Biochemist: The target is a LytR/AlgR family response regulator transcription factor from Priestia megaterium, possibly just one domain of it.

Its sequence is: MSNQTTFIDKEKKLPINNADLKICIKYKGTINIINLNEISYIERVGRKTFIHLSDGNQITCNESLKSLNNILENYGFYRIHQSFIVAIDKIKKVEVDHNGRDYIVNMQSHNSPVWLSKYKYQQLKALLWKNSIFGISMN

The starting minibinder, 78 residues long, is: REEIIEYALRHGTRESLTRFFERLFEDDDEMRAEAEQMAADLIALAEAGDYEGFRSHARNINHGVADDALERAAGELR

Structure prediction before any mutation:
Amino acid sequence: MSNQTTFIDKEKKLPINNADLKICIKYKGTINIINLNEISYIERVGRKTFIHLSDGNQITCNESLKSLNNILENYGFYRIHQSFIVAIDKIKKVEVDHNGRDYIVNMQSHNSPVWLSKYKYQQLKALLWKNSIFGISMN
Amino acid sequence: REEIIEYALRHGTRESLTRFFERLFEDDDEMRAEAEQMAADLIALAEAGDYEGFRSHARNINHGVADDALERAAGELR
Repeated sequence: MSNQTTFIDKEKKLPINNADLKICIKYKGTINIINLNEISYIERVGRKTFIHLSDGNQITCNESLKSLNNILENYGFYRIHQSFIVAIDKIKKVEVDHNGRDYIVNMQSHNSPVWLSKYKYQQLKALLWKNSIFGISMN
Repeated sequence: REEIIEYALRHGTRESLTRFFERLFEDDDEMRAEAEQMAADLIALAEAGDYEGFRSHARNINHGVADDALERAAGELR
């Protein structure tokens, strides 16, 4: 019997190539021009948003994750948690804690795990499958 | 945060927990759409007498959520 995994039923698409796409982020009079392929993950802490780049640098802004998700969701990003958006192609692994209760994502260029909401897990697995050259059975 | 979970265990209804999660996740459409299921899951645990399961599941749902967001949503439980 094939997997009974819930279909990801929405129009999330993974762009093939982000190399030339940029966003402009204004913060305190500075305009940061950021290639999308430089972004590893985005974190919301209180009223501040931190865009973590693959090189370990970060850019601060006040944009909400909802606003950023509306812009980025068609460009290979997925909001995995209330506080985190990740670049799907930069995920190193997805794991569940030994108790089966905490879901986390490890990014390729960062040592800090980011939280994955349990209710986002199946959609994230579906996006990873579509973004790989081979897949394993999804359950 | 633990106090909110204990209040929810003692006093939460399917309706108040749904409103709590809708408020908590109001800026994430996918999570907000799951609010009824989150509430149903917790109520099922409480009705089964699995109170530690309730607390553990509630902690999982709220993992990494900012304290001020929790406090604002907590008003829906009352």

Where is the site?

Structural biologist: It includes the target's H81, Q82, W115 and Y119, along with many basic residues, among them R47, K66, R79, R101, K118 and K120. All structures here are modelled, and every binding outcome is predicted from them rather than measured. Each variant is built on and compared with the reference, the leading design at that point.

Biochemist: What happens with E to Y at position 34 and Q to E at position 37, in the binder's helix 3?

Structural biologist: The variant comes out about level in the prediction. Y34 keeps the glutamate's contact with target Y119 and adds a hydrogen bond to its backbone, while E37 newly reaches the same residue. The extra contacts bring no clear advantage, so the starting design remains the reference.

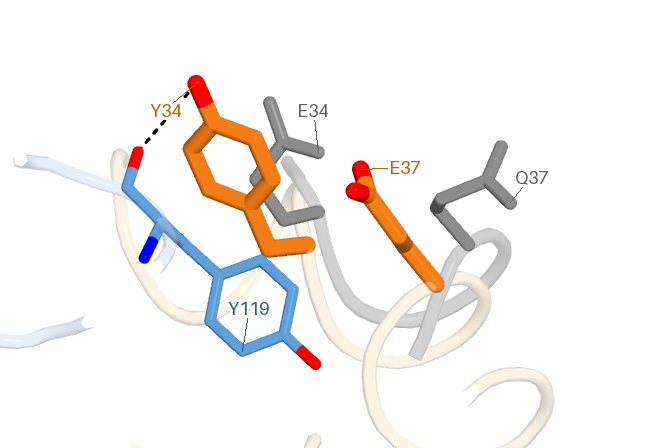
E to Y at position 34 and Q to E at position 37, with old side chains gray, new ones orange and target Y119 blue. Throughout, dashed lines are the polar contacts of just the one model drawn; a bond that most other predictions lack is treated as absent in the text.

Biochemist: And E to I at position 30, in the same helix?

Structural biologist: That comes out far behind. E30 makes a salt bridge to target K120 and a hydrogen bond to target Y78. An isoleucine side chain can do neither, which may explain the drop, although the variant cannot be placed reliably on the target.

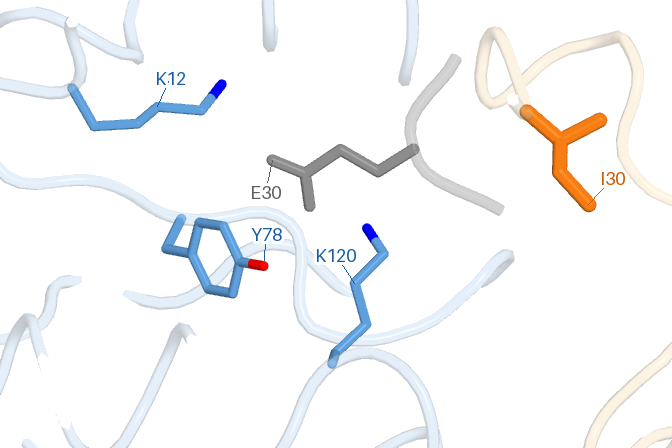
E to I at position 30, overlaid on the earlier pose, with target K12, Y78 and K120.

Biochemist: What about L to R at position 24 with S to H at position 56?

Structural biologist: The prediction hardly moves, and neither is kept. In helix 4, H56 still lies against target R101 and gains a hydrogen bond to target D102. In helix 2, position 24 loses its backbone hydrogen bond to target Q82, and binder G64 and V65 also lose contacts. Gains and losses may cancel.

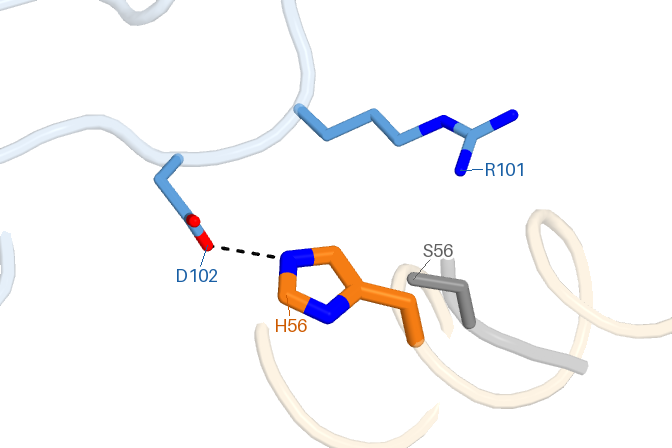
S to H at position 56 near target R101 and D102, with the old binder overlaid on the new pose.

Biochemist: How does M to W at position 31 fare?

Structural biologist: It comes out far ahead in the prediction and becomes the reference. From helix 3, methionine touches target S117 and K120. Tryptophan keeps those and also reaches target R79, H81 and Q82, so its broad ring probably fills this part of the site better. Elsewhere, binder N60 gains a hydrogen bond to target H81, while binder D28 loses its salt bridge to target K120.

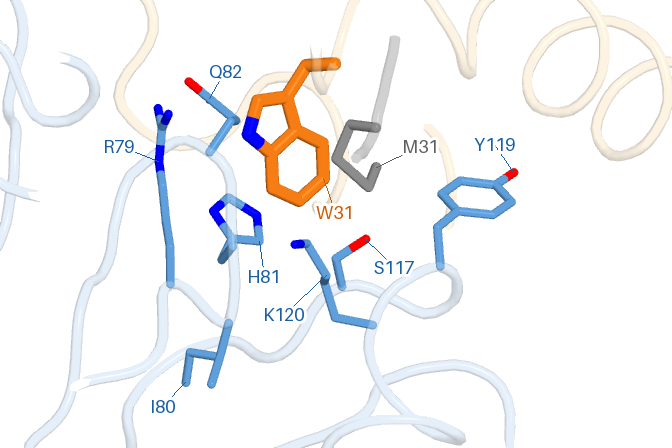
M to W at position 31 among target R79, H81, Q82, S117 and K120.

Biochemist: What of Q to E at position 37 with H to F at position 63?

Structural biologist: The pair falls far behind. Position 37 touches target Y119 either way, and loop residue 63 keeps its backbone hydrogen bonds to target Q82 and S83 and its contact with target F84 and W115. Binder N60 loses a hydrogen bond to the backbone of target L116, but the contacts offer little explanation for so large a drop.

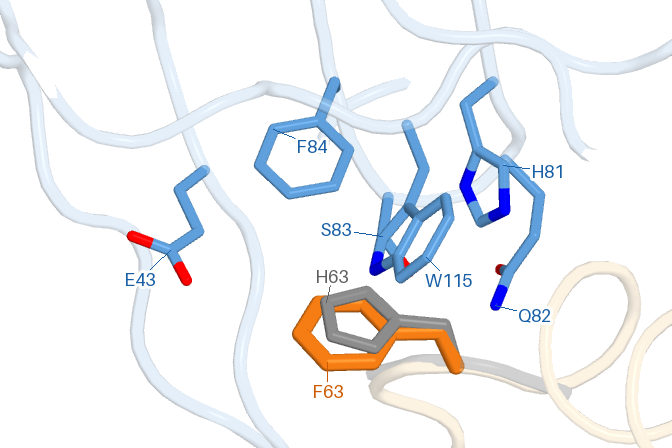
H to F at position 63 beside target Q82, S83, F84 and W115.

Biochemist: And D to L at position 28, in the loop before helix 3?

Structural biologist: The prediction puts it far behind. D28 forms a salt bridge with target R79, which leucine cannot replace. That is a plausible cause, though the variant's placement is too uncertain to show new contacts.

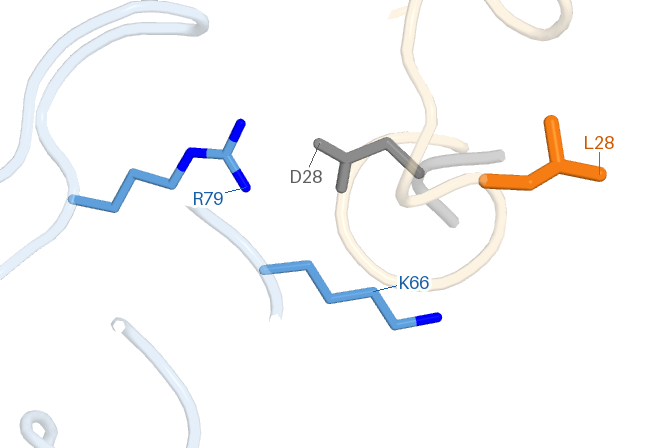
D to L at position 28 near target K66 and R79.

Biochemist: Suppose F to W at position 25 comes with D to S at position 28?

Structural biologist: That also lands far behind. Either ring at position 25, in helix 2, rests against target Q82, but serine gives up the salt bridge to target R79. The missing charge is again a suspect, although the tryptophan could contribute.

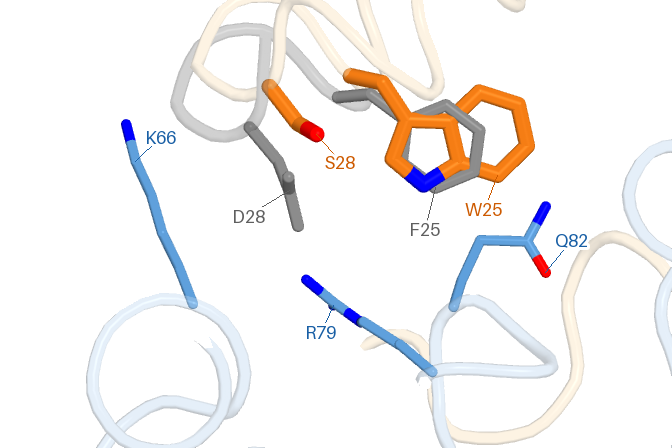
F to W at position 25 and D to S at position 28, with target K66, R79 and Q82.

Biochemist: What does D to W at position 41 do?

Structural biologist: It leaves the variant far behind. D41, in helix 3, forms a salt bridge with target K118 and a hydrogen bond with target Y119. Tryptophan touches both but makes neither bond, suggesting that bulk cannot replace polar pairing here.

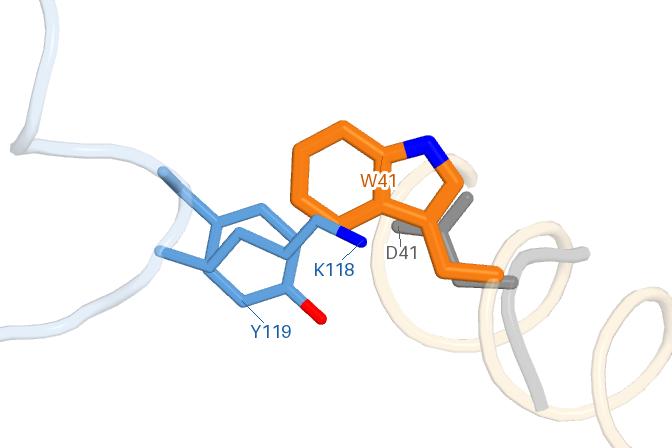
D to W at position 41 beside target K118 and Y119.

Biochemist: How about W to Y at position 31 with M to I at position 38?

Structural biologist: Together they come out far behind. Tyrosine keeps most of the tryptophan's contacts but loses target S117, while position 38, in helix 3, still meets target Y119. Either the smaller ring or the branched isoleucine could be responsible.

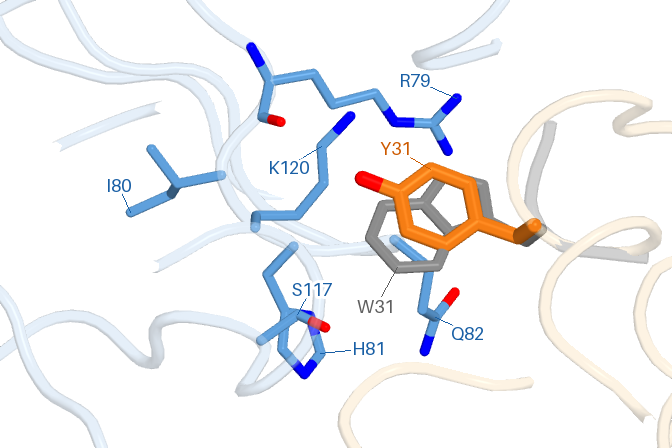
W to Y at position 31 among target R79, H81, Q82, S117 and K120.

Biochemist: And D to G at position 28 with N to Q at position 60?

Structural biologist: This variant is far behind in the prediction. Glycine loses the salt bridge to target R79, although binder D29 takes it up. In helix 4, Q60 trades side-chain hydrogen bonds to target H81 and L116 for ones to R101 and D102. The result fits a need for D28, but the substitutions cannot be separated.

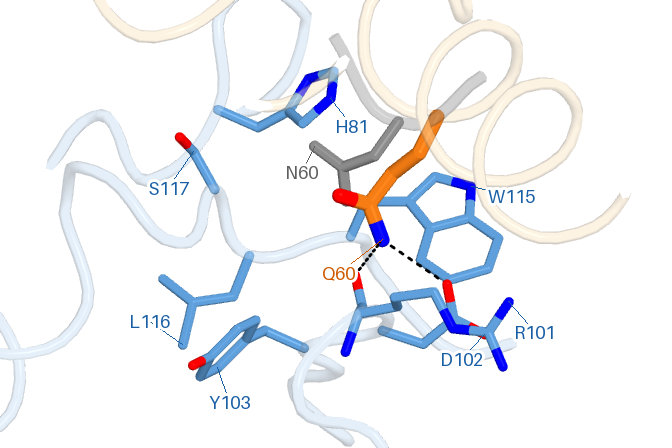
N to Q at position 60 among target H81, R101, D102, W115 and L116.

Biochemist: What about E to I at position 52, in helix 4?

Structural biologist: It is roughly a tie, and the reference stays. The glutamate has no lasting contact, whereas isoleucine leans against target R101, apparently to little effect.

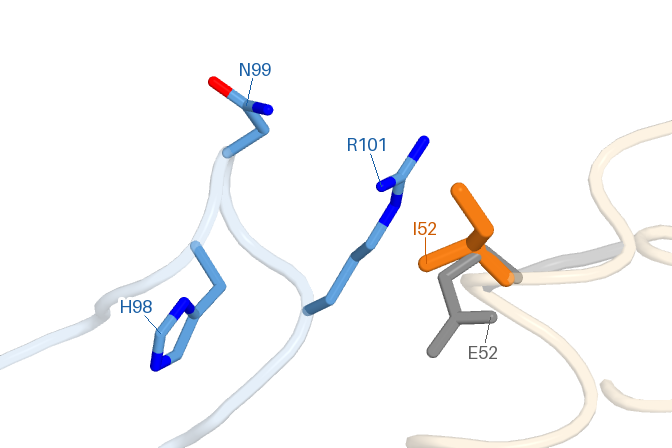
E to I at position 52 near target H98, N99 and R101.

Biochemist: What follows from L to E at position 45 with D to E at position 50?

Structural biologist: The variant drops far behind. E45, in helix 3, only grazes target K118, where leucine had no stable contact. Loop residue 50 loses its salt bridge to target R101 despite keeping its charge, so side-chain length may matter. Binder W31 also loses contact with target R79, and neither substitution can be blamed alone.

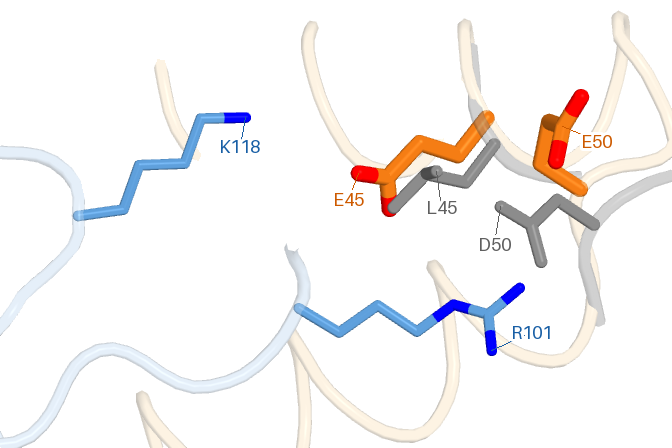
L to E at position 45 and D to E at position 50, with target R101 and K118.

Biochemist: And I to H at position 61, in helix 4?

Structural biologist: That comes out behind. The backbone hydrogen bond to target Q82 persists and histidine adds contact with target Y119, so the contacts do not explain the loss.

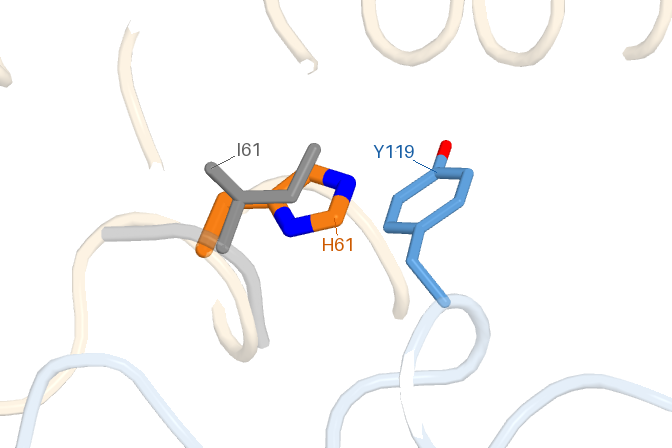
I to H at position 61 beside target Y119.

Biochemist: How does G to D at position 53, in that same helix, compare?

Structural biologist: It comes out far behind. Glycine only brushes target R101. Aspartate forms a salt bridge with it, but binder D50 loses its own, so the new acid may simply displace a better-placed partner.

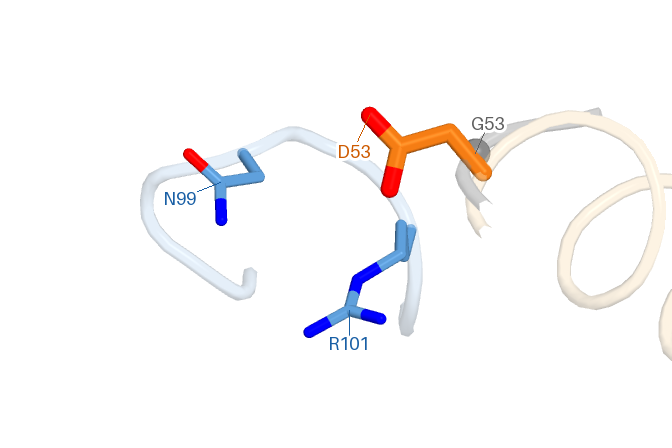
G to D at position 53 near target N99 and R101.

Biochemist: What about W to L at position 31?

Structural biologist: Leucine falls far behind in the prediction. It retains target K120 but no longer reaches R79, H81, Q82 or S117, supporting the idea that this spot needs a large ring.

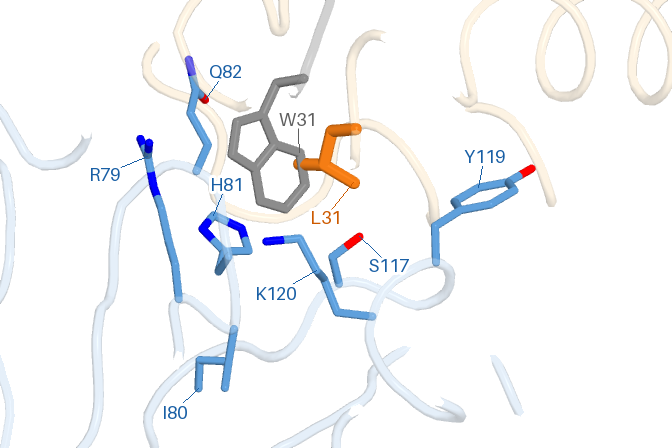
W to L at position 31 among target R79, H81, Q82, S117 and K120.

Biochemist: And W to Q at position 31 with M to V at position 38?

Structural biologist: Far behind as well. Glutamine hydrogen-bonds to target S117 and touches K120 but lacks the ring's coverage, and backbone hydrogen bonds to target Q82 rearrange. Valine still meets target Y119. Losing tryptophan is the likely cause, though valine may add to it.

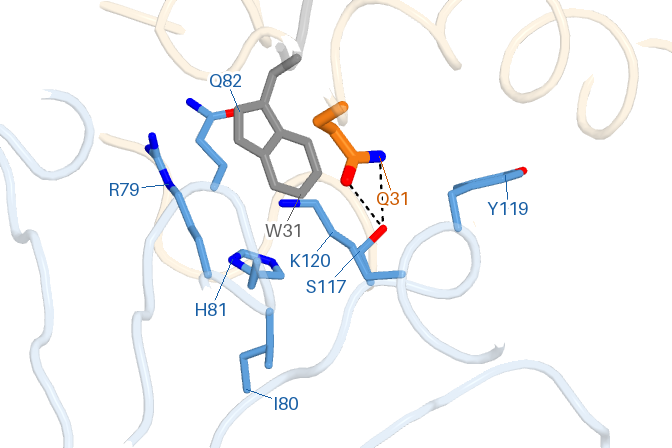
W to Q at position 31 among target R79, H81, Q82, S117 and K120.

Biochemist: What happens with E to Y at position 34 and N to H at position 60?

Structural biologist: The pair comes out ahead and becomes the reference. Y34 adds a hydrogen bond to the backbone of target Y119 and contact with target K120. H60 keeps the backbone hydrogen bond to target H81 and contact with W115, and gains target D102 while losing the asparagine's side-chain hydrogen bonds. Added ring packing may help, but Y34 was part of a level variant earlier, and neither substitution appears alone.

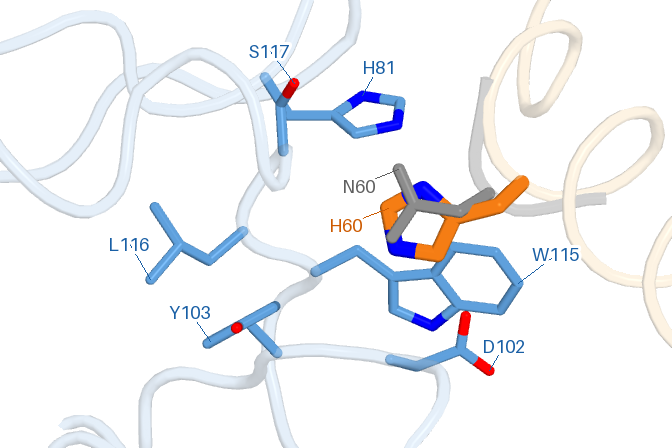
N to H at position 60 among target H81, D102, W115 and L116.

Biochemist: And D to L at position 41?

Structural biologist: The prediction places it far behind. Leucine only skims target K118 and Y119. As with tryptophan, the salt bridge and hydrogen bond disappear, which points to the carboxylate as what matters.

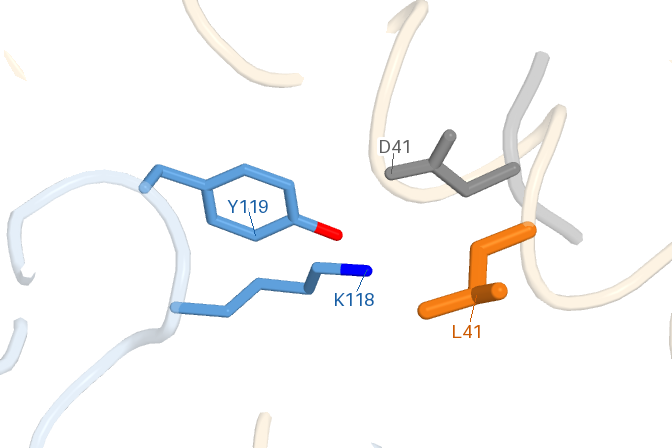
D to L at position 41 beside target K118 and Y119.

Biochemist: What about R to V at position 72, in helix 5?

Structural biologist: It comes out far behind. Binder R72 has no consistent target contact in the reference, and the variant has no dependable placement, so contacts give no explanation. Valine's poor fit in helices is one possibility.

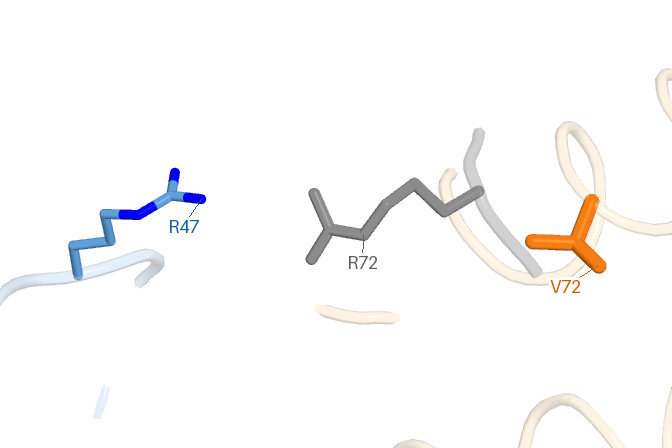
R to V at position 72, overlaid on the earlier pose, with target R47.

Biochemist: Which design leads overall?

Structural biologist: The one carrying M to W at position 31, E to Y at position 34 and N to H at position 60. It comes out far ahead of the start, with a confidently predicted interface.

Its sequence is: REEIIEYALRHGTRESLTRFFERLFEDDDEWRAYAEQMAADLIALAEAGDYEGFRSHARHINHGVADDALERAAGELR

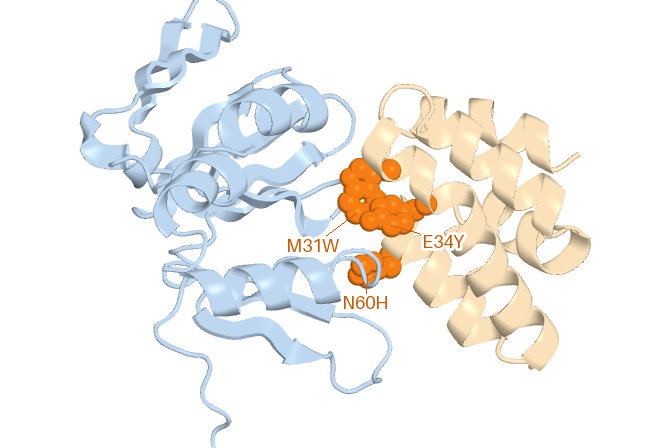
The final complex, with the target pale blue, the binder pale orange and side chains that differ from the start as orange spheres.

Biochemist: So what does this target want from a binder?

Structural biologist: Most clearly, the predictions favor tryptophan at binder position 31, spanning target H81, Q82, S117 and K120. They also favor binder Y34 and H60 as a pair, set against target Y119 and W115 respectively. Binder M38 and H57 help surround that tyrosine, while the backbone at binder positions 60, 61 and 63 hydrogen-bonds to the target's H81 to S83 stretch.

Around this core, they favor acids facing the target's basic residues: binder D28 with target R79, E30 with K120, D41 with K118 and, less certainly, D50 with R101. They disfavor shrinking binder residue 31, replacing those acids with uncharged side chains, or adding a competing acid at position 53. They also favor binder I61 over histidine and R72 over valine, for reasons the contacts do not reveal.